User: The target is a DUF5606 domain-containing protein.

Target sequence: MNLEGIIAITGKAGLFKVISQGNNAVIVESLTDKKRMPITARYQANTLEEIGIYTLEDTTPLSEIFDTISKKENAKQSIDHKVSKEELINYFEEILPNYDEERVYISDIKKVIQWYNALQTAGLIELPKAEKKTPKKKETTEKV

Starting minibinder sequence: NDPPFDAAEEALLERMLREYLRRRRAGEEPYETMKAIVRESGVSPWRAGAFLYRLMVRAAELEQ

The two are predicted to dock like this:
Amino acid sequence: MNLEGIIAITGKAGLFKVISQGNNAVIVESLTDKKRMPITARYQANTLEEIGIYTLEDTTPLSEIFDTISKKENAKQSIDHKVSKEELINYFEEILPNYDEERVYISDIKKVIQWYNALQTAGLIELPKAEKKTPKKKETTEKV
Amino acid sequence: NDPPFDAAEEALLERMLREYLRRRRAGEEPYETMKAIVRESGVSPWRAGAFLYRLMVRAAELEQ
Repeated sequence: MNLEGIIAITGKAGLFKVISQGNNAVIVESLTDKKRMPITARYQANTLEEIGIYTLEDTTPLSEIFDTISKKENAKQSIDHKVSKEELINYFEEILPNYDEERVYISDIKKVIQWYNALQTAGLIELPKAEKKTPKKKETTEKV
Repeated sequence: NDPPFDAAEEALLERMLREYLRRRRAGEEPYETMKAIVRESGVSPWRAGAFLYRLMVRAAELEQ
């Protein structure tokens, strides 16, 4: 999943894509209505490319989490982010069984699911490539 | 509803910007340099996206 240039802006619905940088502005385009706007330092926002989710061992990039959801949902919409807390937790445990429950809040889980559904609506969700079809892995005494 | 940057986060961002400018002078690619700096800083993976956003906006201001 390529999340380059995808941002979430606090207080604005949906997701945005960076179209250009420079000339004193970052220009973004809404994935929902395709309208463009400049953004500045007064906006609070997050680049999804750099977001990771805590696990018990390390962190998992958001792009990998979206690939896992896509595989489970066959690149279709996921669950509604407004379902019960129990349903959200059960769903997310299937996606990332080793996630760190002490560091990952329910509001984070809701955001992840909401963002996946927004990306899917915008036509940006793809089925992950099949990793198991890579023959080079069968000979992997990669370290000499 | 991500929290705004506190004073420690703003200070870290300023250090990131100084390092960004130093690496740019050495010829590194702008966006890859920003990502590397954020990843090397040890910030929470949930906050890393906010730092990259802030760095991207600050870099755009400097490109003038």

All structures and binding changes discussed here are computed predictions, not measurements.

Rate the binder changes F51Y+L52M+Y53F as positive, negative, or null for affinity.

Expert: Strongly positive, the predictions say. Binder F53 stays against target I39 and A45 but gives up the tyrosine's contact with Y43 and hydrogen bond to the T40 backbone. Binder M52 lies against target T47 and E50 as leucine did, and position 51 makes no lasting contact either way. A hydrogen bond from binder G49 to target T47 also goes. The largely nonpolar patch may prefer a ring without a hydroxyl, but no single change can be credited. This candidate becomes the parent sequence.

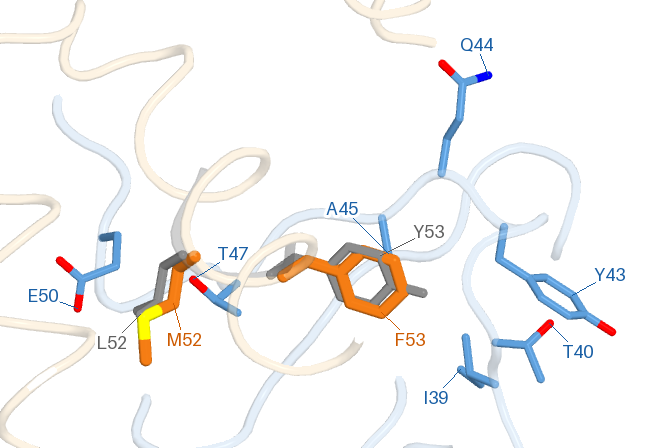
Y53F and L52M near target I39, A45, T47 and E50, with old side chains gray, new ones orange and target residues blue. Here and below, any dashes link polar atoms that lie close in one sampled model; the description keeps to bonds found in a majority of the models.

User: Is P45G harmful or helpful?

Expert: Helpful, by prediction. In the binder's loop, G45 keeps proline's backbone hydrogen bond with target G52 while shedding the ring's contacts with G52, Y54 and T59. Losing contacts does not itself explain a gain, though a small, flexible residue may let the backbones meet more comfortably. P45G joins the parent sequence.

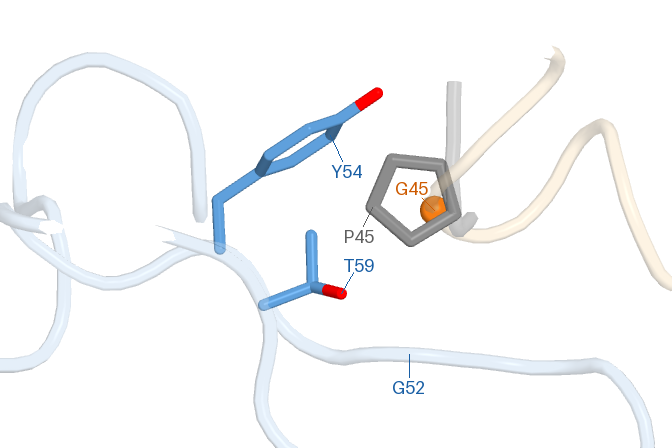
P45G beside target G52, Y54 and T59.

User: How does S44D+E63K alter the way the binder recognises the target?

Expert: Predicted recognition is essentially unchanged. Binder D44 keeps serine's hydrogen bond to target Y54 and also rests against that residue. Near the end of binder helix 3, E63 only grazes target Q21, and K63 finds no steady partner. The parent sequence stays as it is.

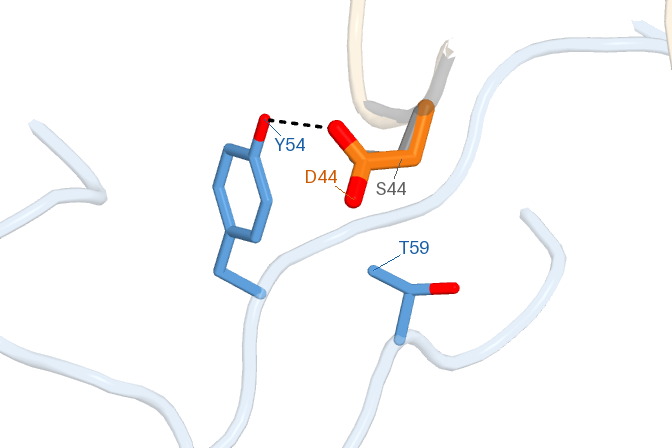
S44D near target Y54 and T59.

User: Predict the direction in which A50S shifts affinity for the target.

Expert: Neither direction; computed affinity is about the same. Binder A50 hydrogen-bonds to target N46 through its backbone, and S50 bonds to the same partner. Elsewhere, binder N1 gains a hydrogen bond to target S107, while binder E32 comes near the similarly charged target E4. The change is not kept.

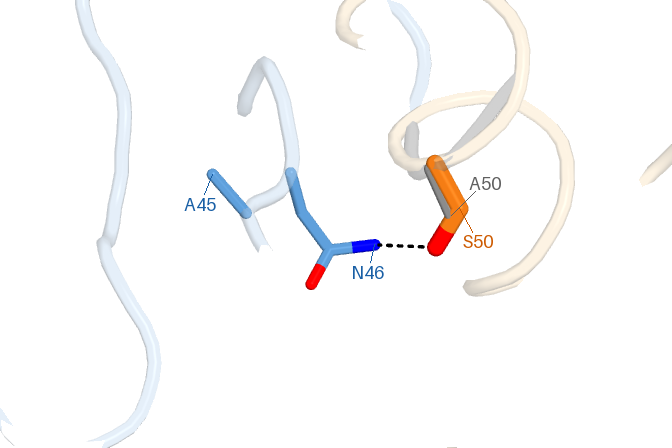
A50S beside target A45 and N46.

User: Is Y31F+K35Y+M56Y tolerated without loss of affinity?

Expert: No, predicted affinity falls sharply. The candidate cannot be placed reliably on the target, so only the old contacts offer clues. In binder helix 2, Y31 hydrogen-bonds to target E49 and the G5 backbone, and binder K35 forms a salt bridge with E49. The changes remove the hydroxyl and charge suited to those bonds. Tyrosine may also be too bulky where binder M56 meets target V18 and V26. The parent sequence stands.

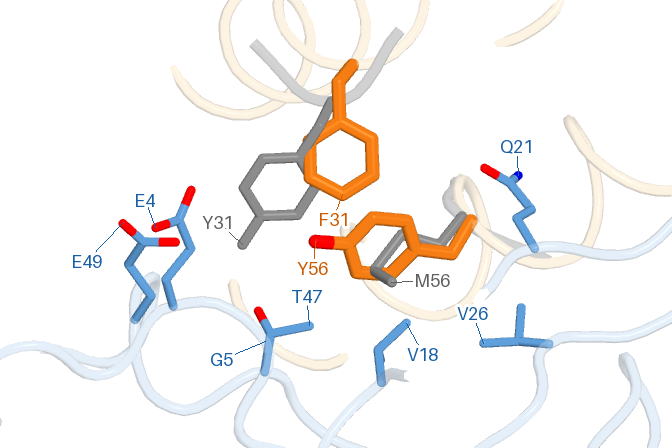
M56Y and Y31F with target E4, G5, V18, V26 and E49.

User: How would you rate G45Q+F53M+A60G for affinity: positive, negative, or null?

Expert: Strongly negative, as modelled. Binder Q45 hydrogen-bonds to target T59 but loses the backbone pairing with G52. Binder M53 reaches target I7, V26 and T47 while leaving Y43, and binder G60, like alanine, only skims the surface. Binder D2 also loses its bond to target Q44, and binder W46 its contact with target K111. Glycine may destabilise helix 3, but the effects cannot be separated, and none of these changes is kept.

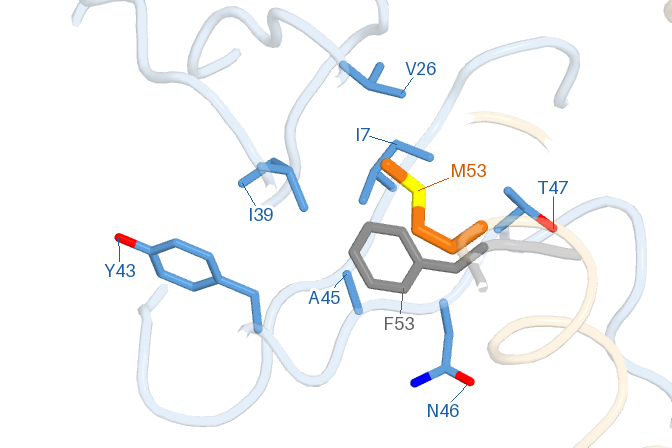
F53M among target I7, V26, I39, Y43, A45 and T47.

User: Does K35E harm or help?

Expert: It is predicted to harm binding. Binder K35 forms a salt bridge with target E49, whereas E35 puts a negative charge beside both E49 and E50. The bridge from binder R39 to target E50 disappears too. Repulsion from this acidic patch is the likely cause, and the parent sequence keeps its lysine.

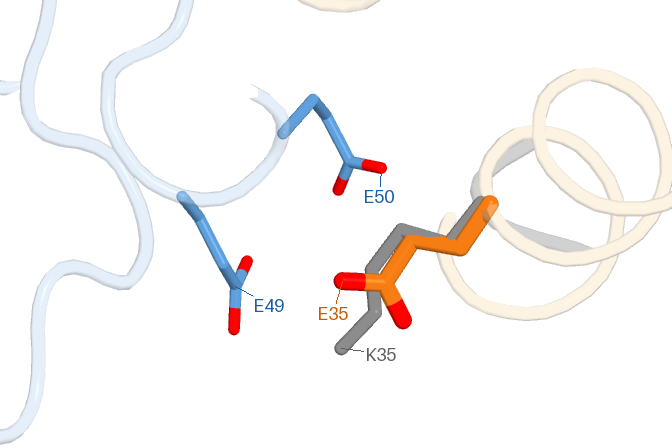
K35E near target E49 and E50.

User: What does G49S do to recognition of the target?

Expert: Recognition worsens in the prediction. G49, in binder helix 3, makes a backbone-to-backbone hydrogen bond with target T47. Serine bonds to target N46 and T47 and presses against E50 and I51, but that backbone pairing is gone. So are the links from binder R39, S44 and G45 to target E50, Y54 and G52, respectively. Even a small side chain seems to wedge this close approach apart, so glycine stays.

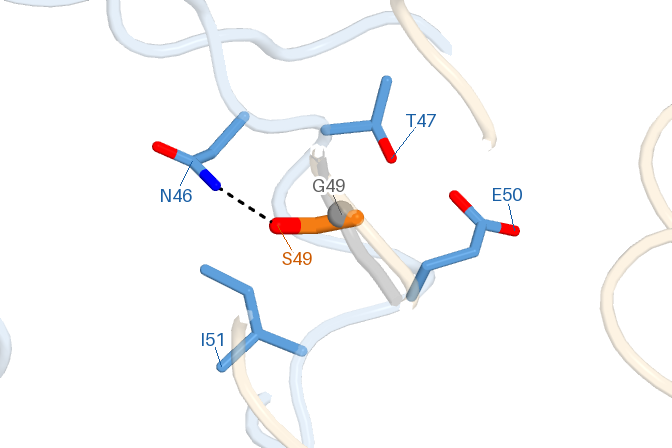
G49S with target N46, T47, E50 and I51.

User: Which way does D2H+G45T+E63Q shift affinity?

Expert: Downward; affinity is expected to drop. Binder H2 loses aspartate's hydrogen bonds to target Q44 and N46, and binder Q63 has no stable contact. Binder T45 bonds to the backbone of target E50 and G52, replacing glycine's backbone-to-backbone link. Nearby, binder S44, W46 and A48 lose contact with target Y54, I53 and E50, respectively, suggesting that threonine may displace the loop. The parent sequence is retained.

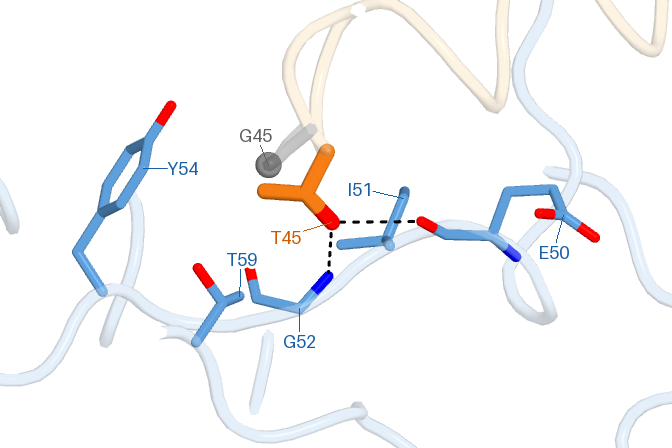
G45T near target E50, G52, Y54 and T59.

User: Can the binder take D2P+F53Y+E61R without losing affinity?

Expert: No, the computed loss is large. Binder P2 lacks the hydrogen bonds to target Q44 and N46, and binder R61 only brushes target N24, against which glutamate sat. Binder Y53 keeps the ring's contacts and regains the bond to the target T40 backbone. That bond does not rescue the candidate, although tyrosine cannot be blamed alone. Nothing carries forward.

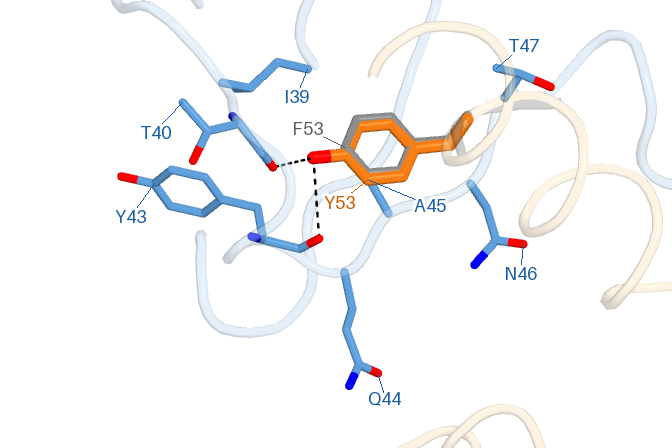
F53Y among target I39, T40, Y43 and A45.

User: Rate K35A+F53M+A60N as positive, negative, or null for affinity.

Expert: Negative by a wide margin, according to the prediction. Binder A35 cannot form the salt bridge to target E49, and binder M53 trades target Y43 for I7. Binder N60 adds hydrogen bonds to the backbone of target G22 and A25, while binder S44 loses its bond to target Y54. The missing charge and ring plausibly outweigh the additions. The parent sequence is unchanged.

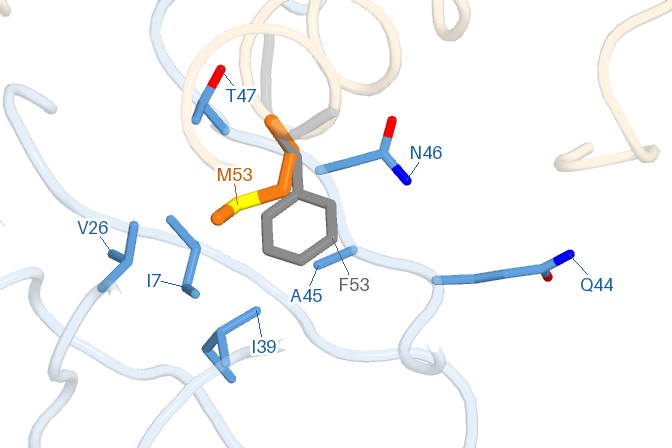
F53M near target I7, I39 and A45.

User: Is D2S+A48Y+A60S harmful or helpful?

Expert: Very harmful, as predicted, and no trustworthy bound arrangement emerges. In the parent sequence, binder D2 bonds to target Q44 and N46, binder A48 sits against target E50, and binder A60 lightly touches target G22, N24 and A25. Tyrosine may not fit at position 48, but without new contacts to inspect, that is conjecture. The candidate is set aside.

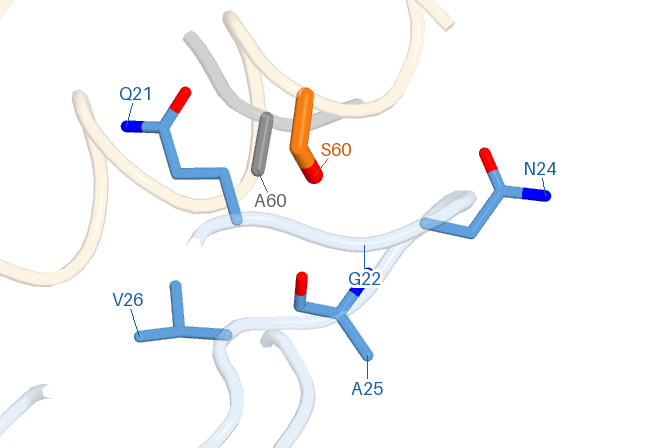
A60S near target G22, N24 and A25.

User: How does S44F+M56L+V57I alter recognition?

Expert: Modelled recognition worsens. Binder F44 leans on target Y54 but cannot supply serine's hydrogen bond. Binder M56 nestles against target V18 and V26, whereas the shorter, branched L56 loses V18 and hardly reaches V26. Binder I57 keeps target T40 and A41 and adds V26, and binder D2 loses its bond to target Q44. Reduced reach and lost hydrogen bonds may both contribute. The parent sequence stands.

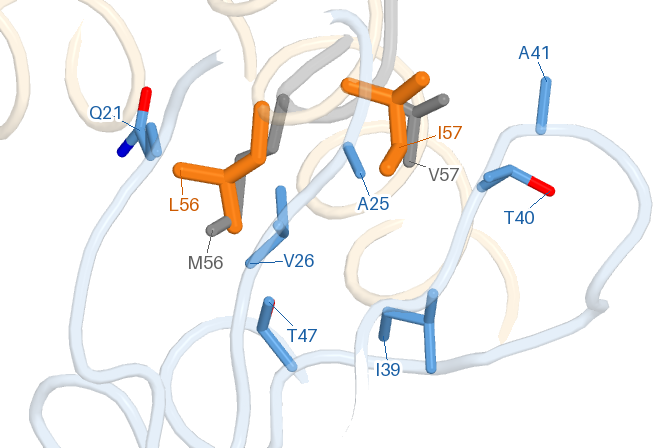
V57I and M56L with target Q21, V26, T40 and A41.

User: Predict the direction in which P3E+L62A shifts affinity.

Expert: Upward; predicted affinity rises. Binder E3 loses proline's backbone hydrogen bond to target Q44, and neither residue at binder position 62 steadily meets the target. Binder D2 now settles against target T10, while binder E32 approaches the like charge of target E4. These contacts do not clearly explain the gain. Both changes enter the parent sequence.

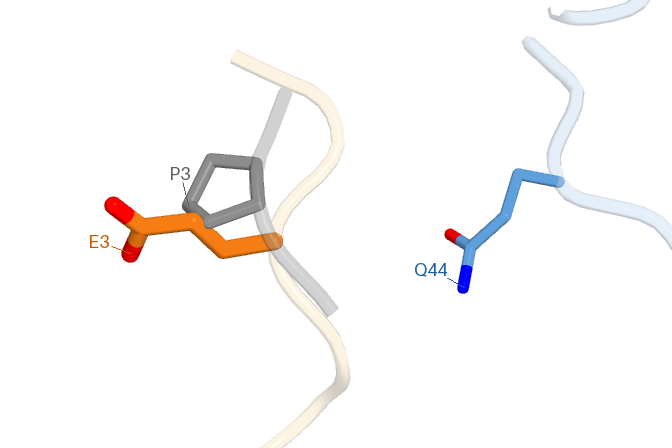
P3E beside target Q44.

User: Is K35Y+G45Y tolerated without loss of affinity?

Expert: No, a large loss is predicted, and the binder's placement becomes uncertain. Binder Y35 lacks the charge that pairs with target E49, and binder Y45 brings a bulky ring to where glycine meets the target G52 backbone. Either could be responsible, and neither is kept.

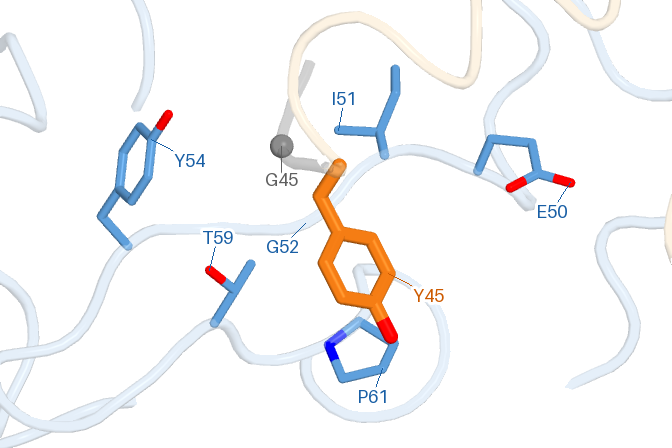
G45Y with target G52, Y54 and T59.

User: Is D2E positive, negative, or null for affinity?

Expert: Roughly null, by prediction. Binder E2 remains against target T10 but exchanges aspartate's hydrogen bond there for a salt bridge with target K111, apparently an even trade. The parent sequence keeps D2.

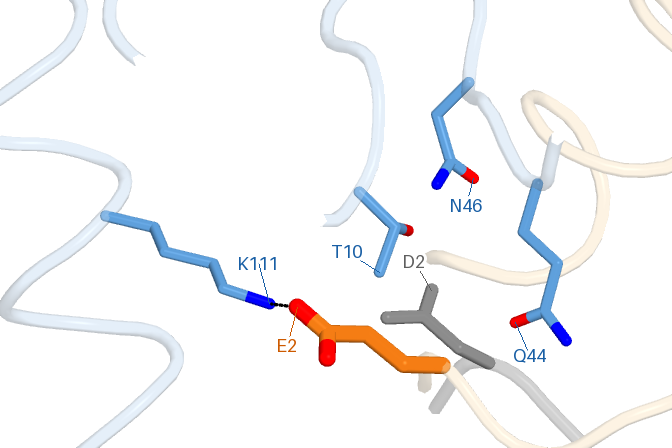
D2E near target T10 and K111.

User: Which design comes out best overall, and what does this target want from a binder?

Expert: The best carries P3E+P45G+F51Y+L52M+Y53F+L62A. It is predicted to bind far better than the starting design, with a confidently modelled interface.

Final sequence: NDEPFDAAEEALLERMLREYLRRRRAGEEPYETMKAIVRESGVSGWRAGAYMFRLMVRAAEAEQ

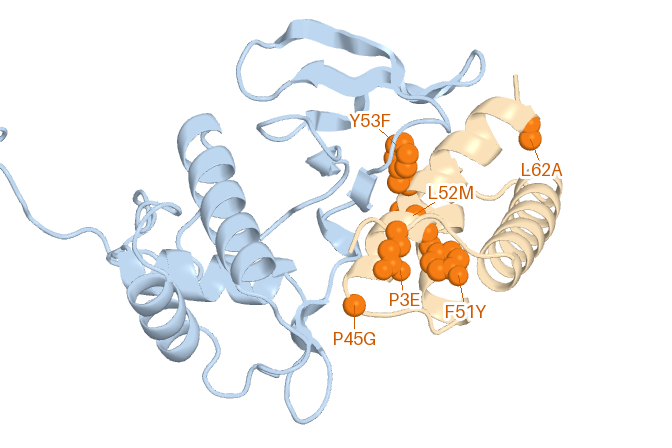
The final complex, with the target pale blue, the binder pale orange and side chains that differ from the start as orange spheres.

The predictions favor close backbone contact, with binder glycines at 45 and 49 pairing with target G52 and T47. Along binder helix 3, they favor nonpolar side chains: F53 against target I7, I39, Y43 and A45, M52 against target T47 and E50, and M56 reaching target V18 and V26. Those side-chain preferences are inferred from combined changes. Binder W46 lies against target I51, I53, D108, K111 and W115, though no candidate tests a replacement.

On binder helix 2, the predictions favor positive charge facing target E49 and E50, supplied by K35 and the unvaried R39, probably helped by the Y31 hydroxyl. Binder position 2 accepts either acidic residue, position 44 serine or aspartate, and position 50 alanine or serine.

They argue against negative charge at binder position 35, against side chains at 45 or 49 and, less certainly, against bulk at 48 or replacing F53. Added contacts tend not to improve predicted binding when they come at the expense of the backbone pairings or salt bridges.